# Side-chain swaps in a minibinder against a glyoxalase-family protein

The target was glyoxalase/bleomycin resistance protein/dioxygenase.

Target sequence: MAVPTLGGVHHLKFPVSDLPAAIDWFGAALRATRVESLDHHDLDGRLFGVILSVPGLDMPVELRRNPEMAQAMAGYDPVTFSVADEAALRDWIAHLDSVGIEHSPLLKGFAGHLITLSTPDGVVIRLYTALPEDPATIDMNPEHTDLGTIGH

Starting binder: GAAEEAAADEQLRRYARKLWKGGEPIDEGIIVLRYLVEFAMRTRDPRKRRRVRRMIAILIEEMAPWLPPEAVRQMQQALAEGDLDRLLALVKRL

Predicted complex (target, then binder):
């Protein structure tokens, strides 16, 4: 009898209070594009959800209008996306600044750097540098931790 | 040399302590610990393996206040014996 295994992440889902605003935010912040052929409509023909394609992610992101759940999840910190290294993270910071999306300062974690974003509903998304191939390249100089720390 | 290695050890200890005081979740330390053990298992360079095994020892010591005492003792024993397969299994159970 084979041990059951998962095949990966099929998709990510976020409840949102204002679907058009959330589509715009994800488009600006993460360069997401809406896959209109996958729009979700209720029985009355009202749009209640969308599927977004996000460059670099292997799975889609679904946004569903649900104001009560969106309010309940404000401040929740559910997902960390990987970026290649500190140079890539600084490119992300420059992008977010150019499109007017607020983000945390550059923070120094244990084995890398990160920033946090907050969606319009206050859900936290992290961008965090990948662990390198060789641990000898990890910057473990405590003098550099004056960029901040994680631990909300 | 030995002086450079001692300085790197002390740097790692101070770095770990600063992050824990700053509220860094122990979960990230566990992720890094697993990563170091996996590297020690896959590297073909004995000098890199020795350095990383030393880093693992230090990280376990600095994380110990936040870990079950039995887990700490078992990991330290597996590391001292060079039993990296057992060490990885122990880390995965954290």
């Amino acid at each position: 009898m084979a041990v059951p295994t998962l095949g990966g992440v099929h998709h990510l889902k976020f409840p949102v209070s204002d679907l058009p605003a959330a589509i715009d935010w994800f488009g600006a912040a993460l360069r997401a594009t809406r896959v209109e052929s996958l729009d979700h409509h209720d029985l009355d023909g009202r749009l209640f959800g969308v599927i977004l394609s996000v460059p670099g992610l292997d799975m889609p992101v679904e946004l569903r209008r649900n104001p009560e759940m969106a309010q309940a999840m404000a401040g929740y910190d559910p997902v960390t996306f990987s970026v290649a290294d500190e140079a890539a993270l600084r490119d992300w910071i420059a992008h977010l600044d150019s499109v007017g999306i607020e983000h945390s300062p550059l923070l120094k974690g244990f084995a890398g750097h990160l920033i946090t974003l907050s969606t319009p509903d206050g859900v936290v998304i992290r961008l965090y540098t990948a662990l390198p191939e060789d641990p000898a390249t990890i910057d473990m100089n405590p003098e550099h931790t004056d960029l901040g720390t994680i631990g909300h | 040399g030995a002086a450079e290695e001692a300085a790197a050890d002390e740097q790692l200890r101070r770095y770990a302590r600063k992050l824990w005081k700053g509220g860094e979740p122990i979960d990230e330390g566990i992720i890094v610990l697993r990563y170091l053990v996996e590297f020690a298992m896959r590297t073909r360079d004995p000098r890199k393996r020795r350095r990383v095994r030393r880093m693992i020892a230090i990280l376990i010591e600095e994380m110990a206040p936040w870990l079950p005492p039995e887990a700490v003792r078992q990991m330290q024993q597996a590391l001292a014996e060079g039993d990296l397969d057992r060490l990885l299994a122990l880390v995965k159970r954290l």

Every binding outcome here was computed from predicted structures, and nothing was measured.

## Y15W and Y35V

With Y15W and Y35V in place, the binder was predicted to fall far short of its parent, the starting design. Binder Y15, on helix 1, had hydrogen-bonded to the backbone of target G109 and F110. Binder Y35, on helix 2, had bonded to the backbone of target P132 and lain against L131, P135 and I138. The mutant could not be placed reliably on the target, and neither swap could be blamed alone. Both were dropped.

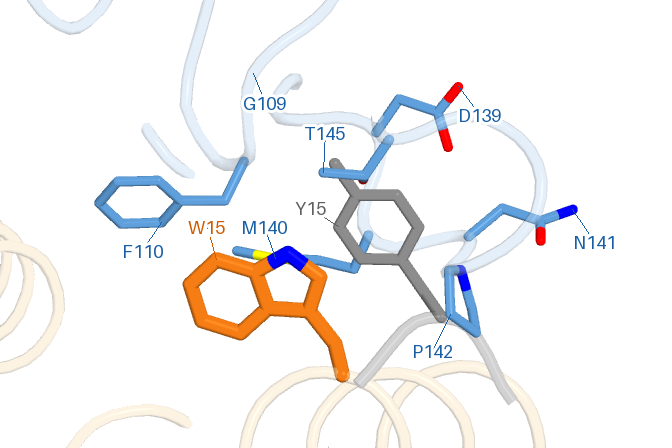
Y15W is shown near target G109, F110, M140 and T145, with the old side chain gray, the new one orange and target residues blue. Dashes in these pictures mark polar contacts in a single prediction; only those that persist from model to model count as bonds in the text.

## W20L and P25Q

As a result of W20L and P25Q, predicted affinity increased, and this mutant became the parent. On helix 1, W20 had made no lasting contact, whereas L20 rested against target F110. Position 25, on helix 2, had no stable contact before or after. The smaller leucine may have fitted better beside the target's ring, although the swaps were not tested separately.

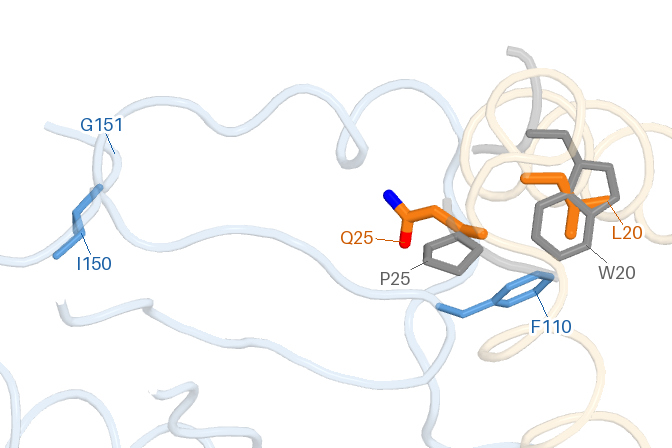
W20L and P25Q are shown with target F110, I150 and G151.

## R14M and G29S

The R14M and G29S mutant was set against the parent, and its modelled binding was about the same. On helix 1, M14 leaned on target P142 as arginine had. On helix 2, S29 met target F110, which glycine had only grazed. That closer contact brought no evident net benefit, and the parent was kept.

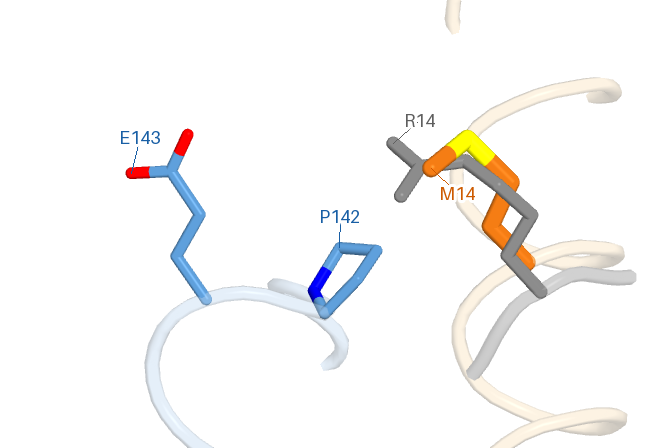
R14M is shown beside target P142 and E143.

## L12F and F39W

Predictions for L12F with F39W placed the mutant far below the parent. Binder L12, on helix 1, had touched target M140, while F39, on helix 2, had covered target E133, D134 and P135. No dependable binding arrangement emerged, and the pair was discarded. Both swaps added bulk, so crowding at either site was a possible cause.

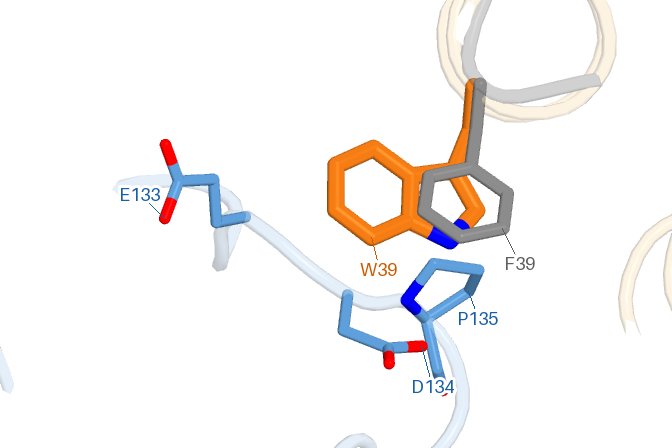
F39W is laid onto the parent's pose beside target E133, D134 and P135.

## L59V

After L59V, the binder was expected to roughly equal the parent in affinity. L59 had reached from helix 3 to target F110, and the shorter valine gave up that contact, which therefore seemed dispensable. The parent retained leucine.

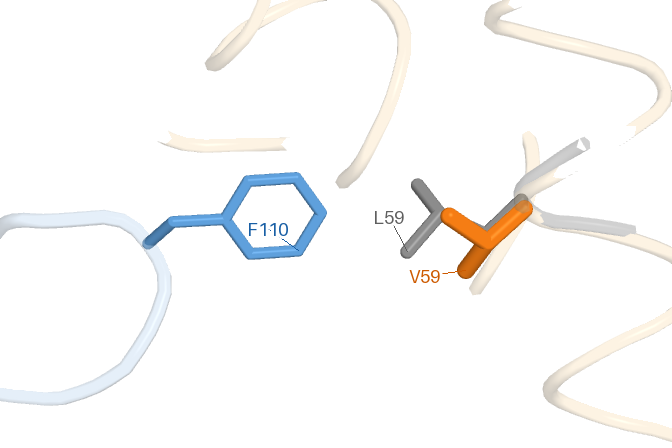
L59V is shown with target F110.

## Y15F

The Y15F mutant was, by prediction, a far worse binder than the parent and was set aside. In this parent, Y15 hydrogen-bonded to target K108 and to the backbone of G109, F110 and D139. Phenylalanine still touched target F110 and M140, but lost those bonds and the contacts with P142 and T145. Since the swap removed only a hydroxyl, that group probably anchored the ring to the target.

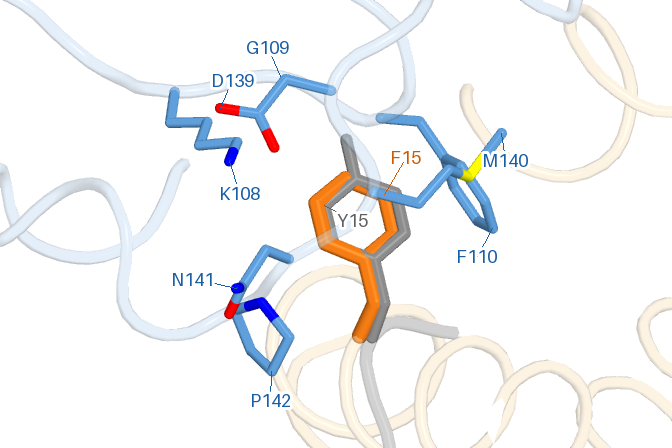
Y15F is shown among target K108, G109, F110, D139 and M140.

## E28R and L59D

With E28R and L59D in place, the modelled binder underperformed the parent by a wide margin, and neither swap was kept. E28, on helix 2, had hydrogen-bonded to target Y128 and the F110 backbone, while binder L59 had touched target F110. The mutant had no trustworthy placement. Arginine could not accept hydrogen bonds as glutamate did, and aspartate put a charge at a hydrophobic position, so either might have been responsible.

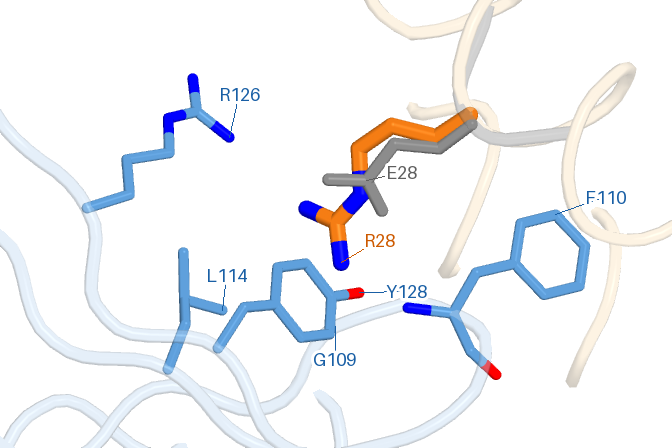
E28R is laid onto the parent's pose near target F110, R126 and Y128.

## R14L and F39H

As a result of R14L and F39H, computed affinity decreased sharply, and the parent stayed. Binder L14 preserved the contact with target P142. H39 still met target P135, but traded phenylalanine's packing against E133 and D134 for a hydrogen bond to the E133 backbone. Binder R42 lost its own bond to that backbone, and binder K48 lost its salt bridge to target D134. These indirect losses may have mattered, but could not be assigned to one swap.

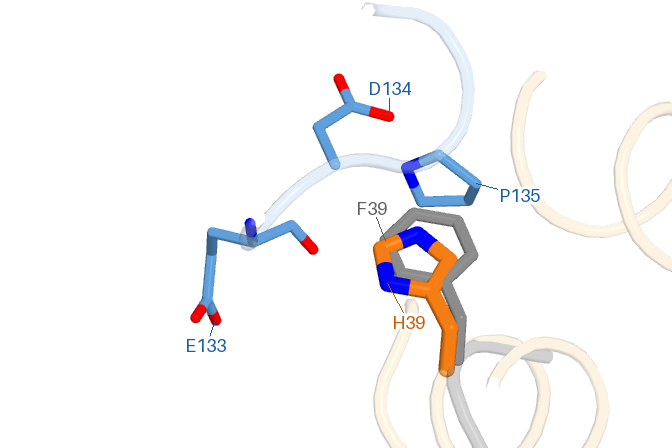
F39H is shown beside target E133, D134 and P135.

## L19N

When the L19N mutant was set against the parent, its predicted binding was superior, and the swap was carried forward. On helix 1, L19 had nestled against target G109, F110 and T145. Asparagine stayed against the last two and added hydrogen bonds to T145 and the F110 backbone. Its amide apparently satisfied polar groups that leucine could only cover. Elsewhere, binder V32 gained contact with target A111, while binder Q11 and Y15 lost touch with target P142.

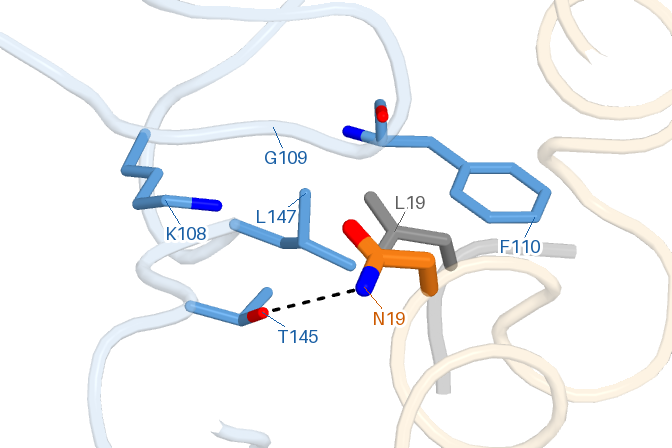
L19N is shown with target G109, F110 and T145.

## F39N and R42N

Predictions put the F39N and R42N mutant about level with the parent, which was retained. N39 gave up phenylalanine's broader packing, but touched target P135 and hydrogen-bonded to the E133 backbone. N42, also on helix 2, lost arginine's backbone bond and salt bridge to target E133. Neither the ring nor the arginine seemed essential. Because binder H39 had made the same contacts as N39, those contacts alone did not explain that earlier mutant's decline.

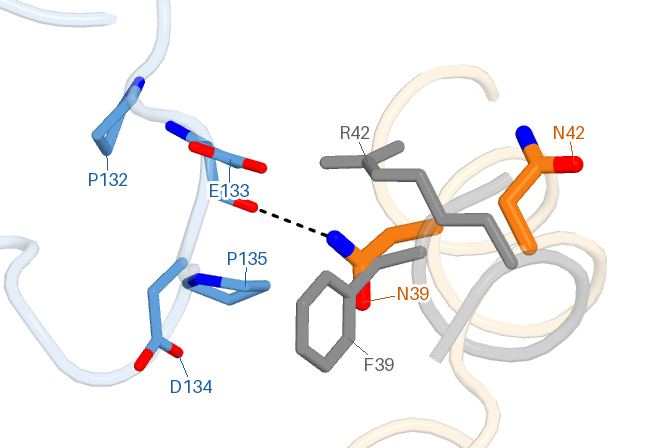
F39N and R42N are shown along target P132 through P135.

## Y35M and F39M

After Y35M and F39M, the binder showed a large predicted loss in affinity relative to the parent, and the pair was rejected. The two rings had lined the target loop from L131 to I138, with binder Y35 bonding to the backbone of target P132. Without them, the mutant's position was uncertain. Since position 39 had tolerated asparagine, losing Y35 was the likelier cause, though no mutant isolated it.

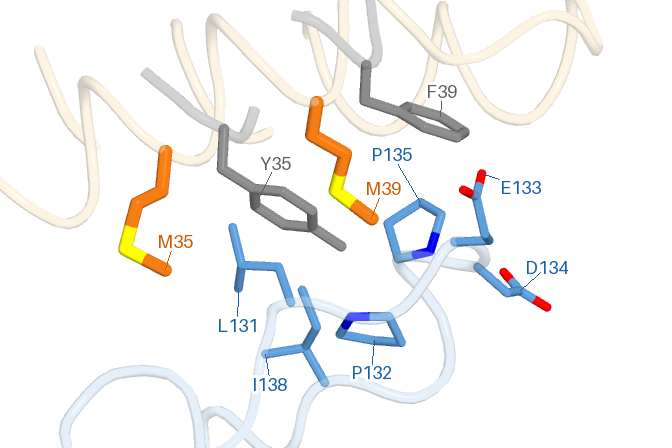
Y35M and F39M are shown with target L131 through P135 and I138.

## Q25Y

The Q25Y mutant was modelled as a better binder than the parent and replaced it. Glutamine had found no regular partner, but tyrosine lay against target L147 and hydrogen-bonded to the backbone of I150. A large ring with a polar tip plausibly extended the interface onto the target's C-terminal loop. Binder N19 also gained contact with target G109, while binder E28 stopped packing against target F110.

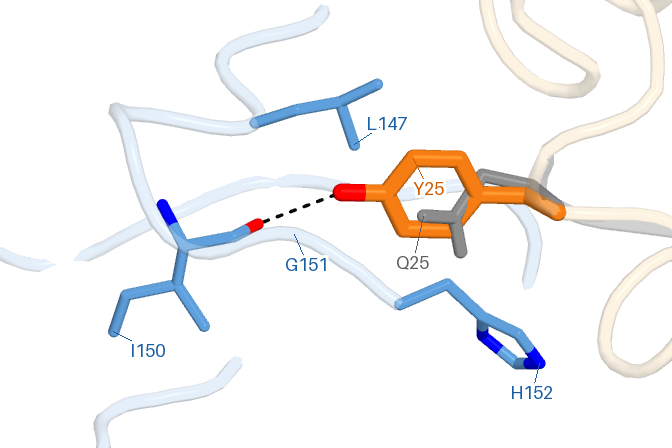
Q25Y is shown near target L147, I150, G151 and H152.

## L36W

With L36W in place, the binder was predicted to underperform the parent, so leucine stayed. On helix 2, L36 had touched target P135. Tryptophan kept that contact and also reached target M140, but binder L12 lost M140 and binder N19 lost target G109. The large ring may have won its new contact by displacing a neighbour.

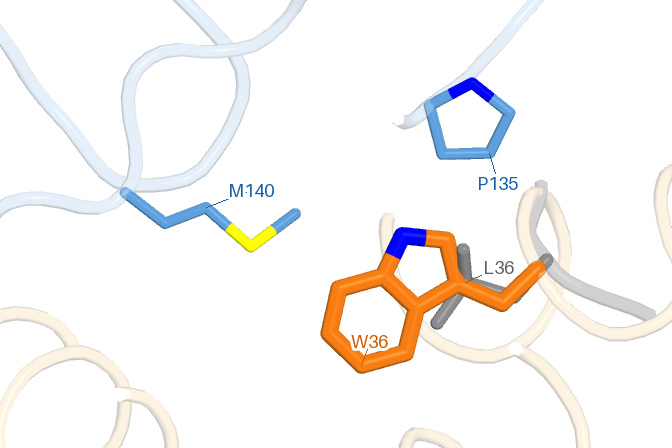
L36W is shown with target P135 and M140.

## N19T

As a result of N19T, expected affinity fell steeply, and the swap was dropped. Threonine still sat against target G109, F110 and T145, but made neither of asparagine's hydrogen bonds. Polarity alone seemed insufficient, perhaps because the short, branched side chain could not reach the same partners.

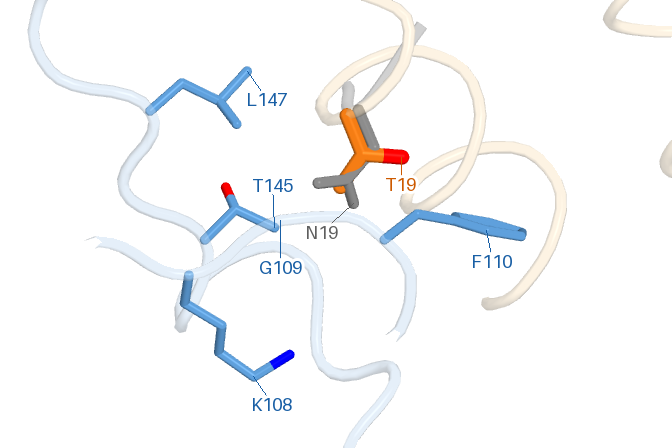
N19T is shown beside target G109, F110 and T145.

## N19F

The N19F mutant was compared with the parent, and its computed binding was inferior, so asparagine remained. Phenylalanine spread across target K108, G109, F110 and T145 without the amide's hydrogen bonds. Binder L20 also lost target F110, and binder K21 lost target L147. Broader packing may have partly offset the missing bonds, making the decline milder than with threonine.

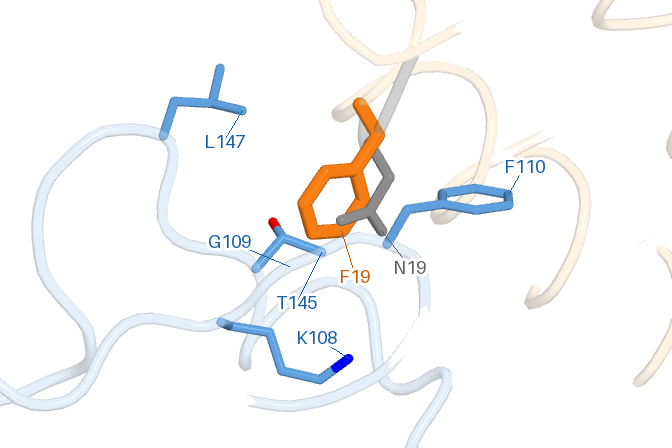
N19F is shown among target K108, G109, F110, T145 and L147.

## Y15M

Predictions for Y15M placed it far below the parent, which kept its tyrosine. Methionine touched target F110, M140 and P142, but lacked the hydrogen bonds to K108 and the G109 and F110 backbone. Other contacts vanished too, including that of binder M55 with target M140. As with Y15F, hydrophobic contact apparently could not replace the hydroxyl.

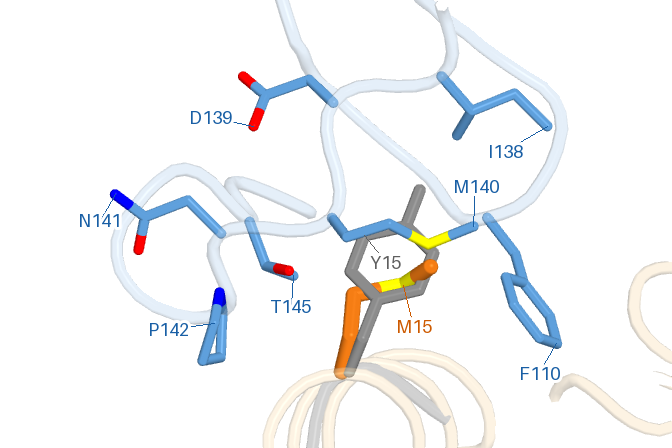
Y15M is shown near target F110, M140 and P142.

## The final design and what the target favored

The best design carried L19N, W20L and tyrosine at position 25, reached through P25Q and then Q25Y. It was predicted to bind far better than the start, with a confidently modelled interface.

Final binder: GAAEEAAADEQLRRYARKNLKGGEYIDEGIIVLRYLVEFAMRTRDPRKRRRVRRMIAILIEEMAPWLPPEAVRQMQQALAEGDLDRLLALVKRL

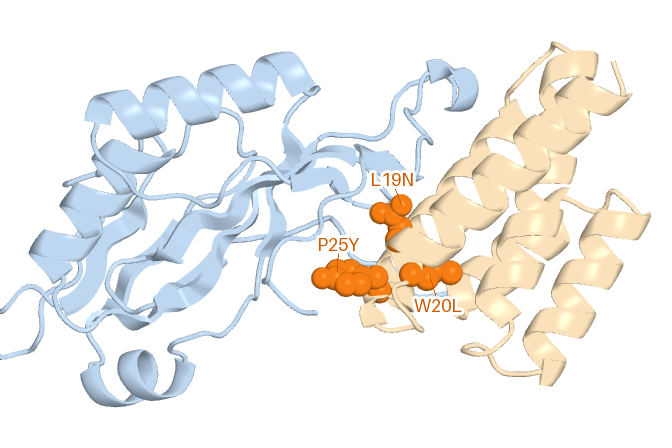
The whole final complex is shown with the target pale blue, the binder pale orange and the side chains that differ from the start as orange spheres.

The predictions favored a binder that surrounded target F110 with hydrophobic contacts while hydrogen-bonding to the backbone there. The clearest preferences were tyrosine at binder position 15 and asparagine at 19, along with tyrosine at 25 to reach target L147 and I150. Paired swaps gave less direct support for binder L20 beside target F110, binder E28 bonded to target Y128, and binder Y35 along the target's P132 loop.

Binder positions 14, 29, 39, 42 and 59 each tolerated a substitution, though not necessarily any substitution. The predictions argued against giving up the hydrogen bonds at 15 or 19 and against tryptophan at 36. More tentatively, they disfavored replacing Y35, enlarging 12 and 39 together, pairing leucine at 14 with histidine at 39, and combining a positive charge at 28 with a negative one at 59.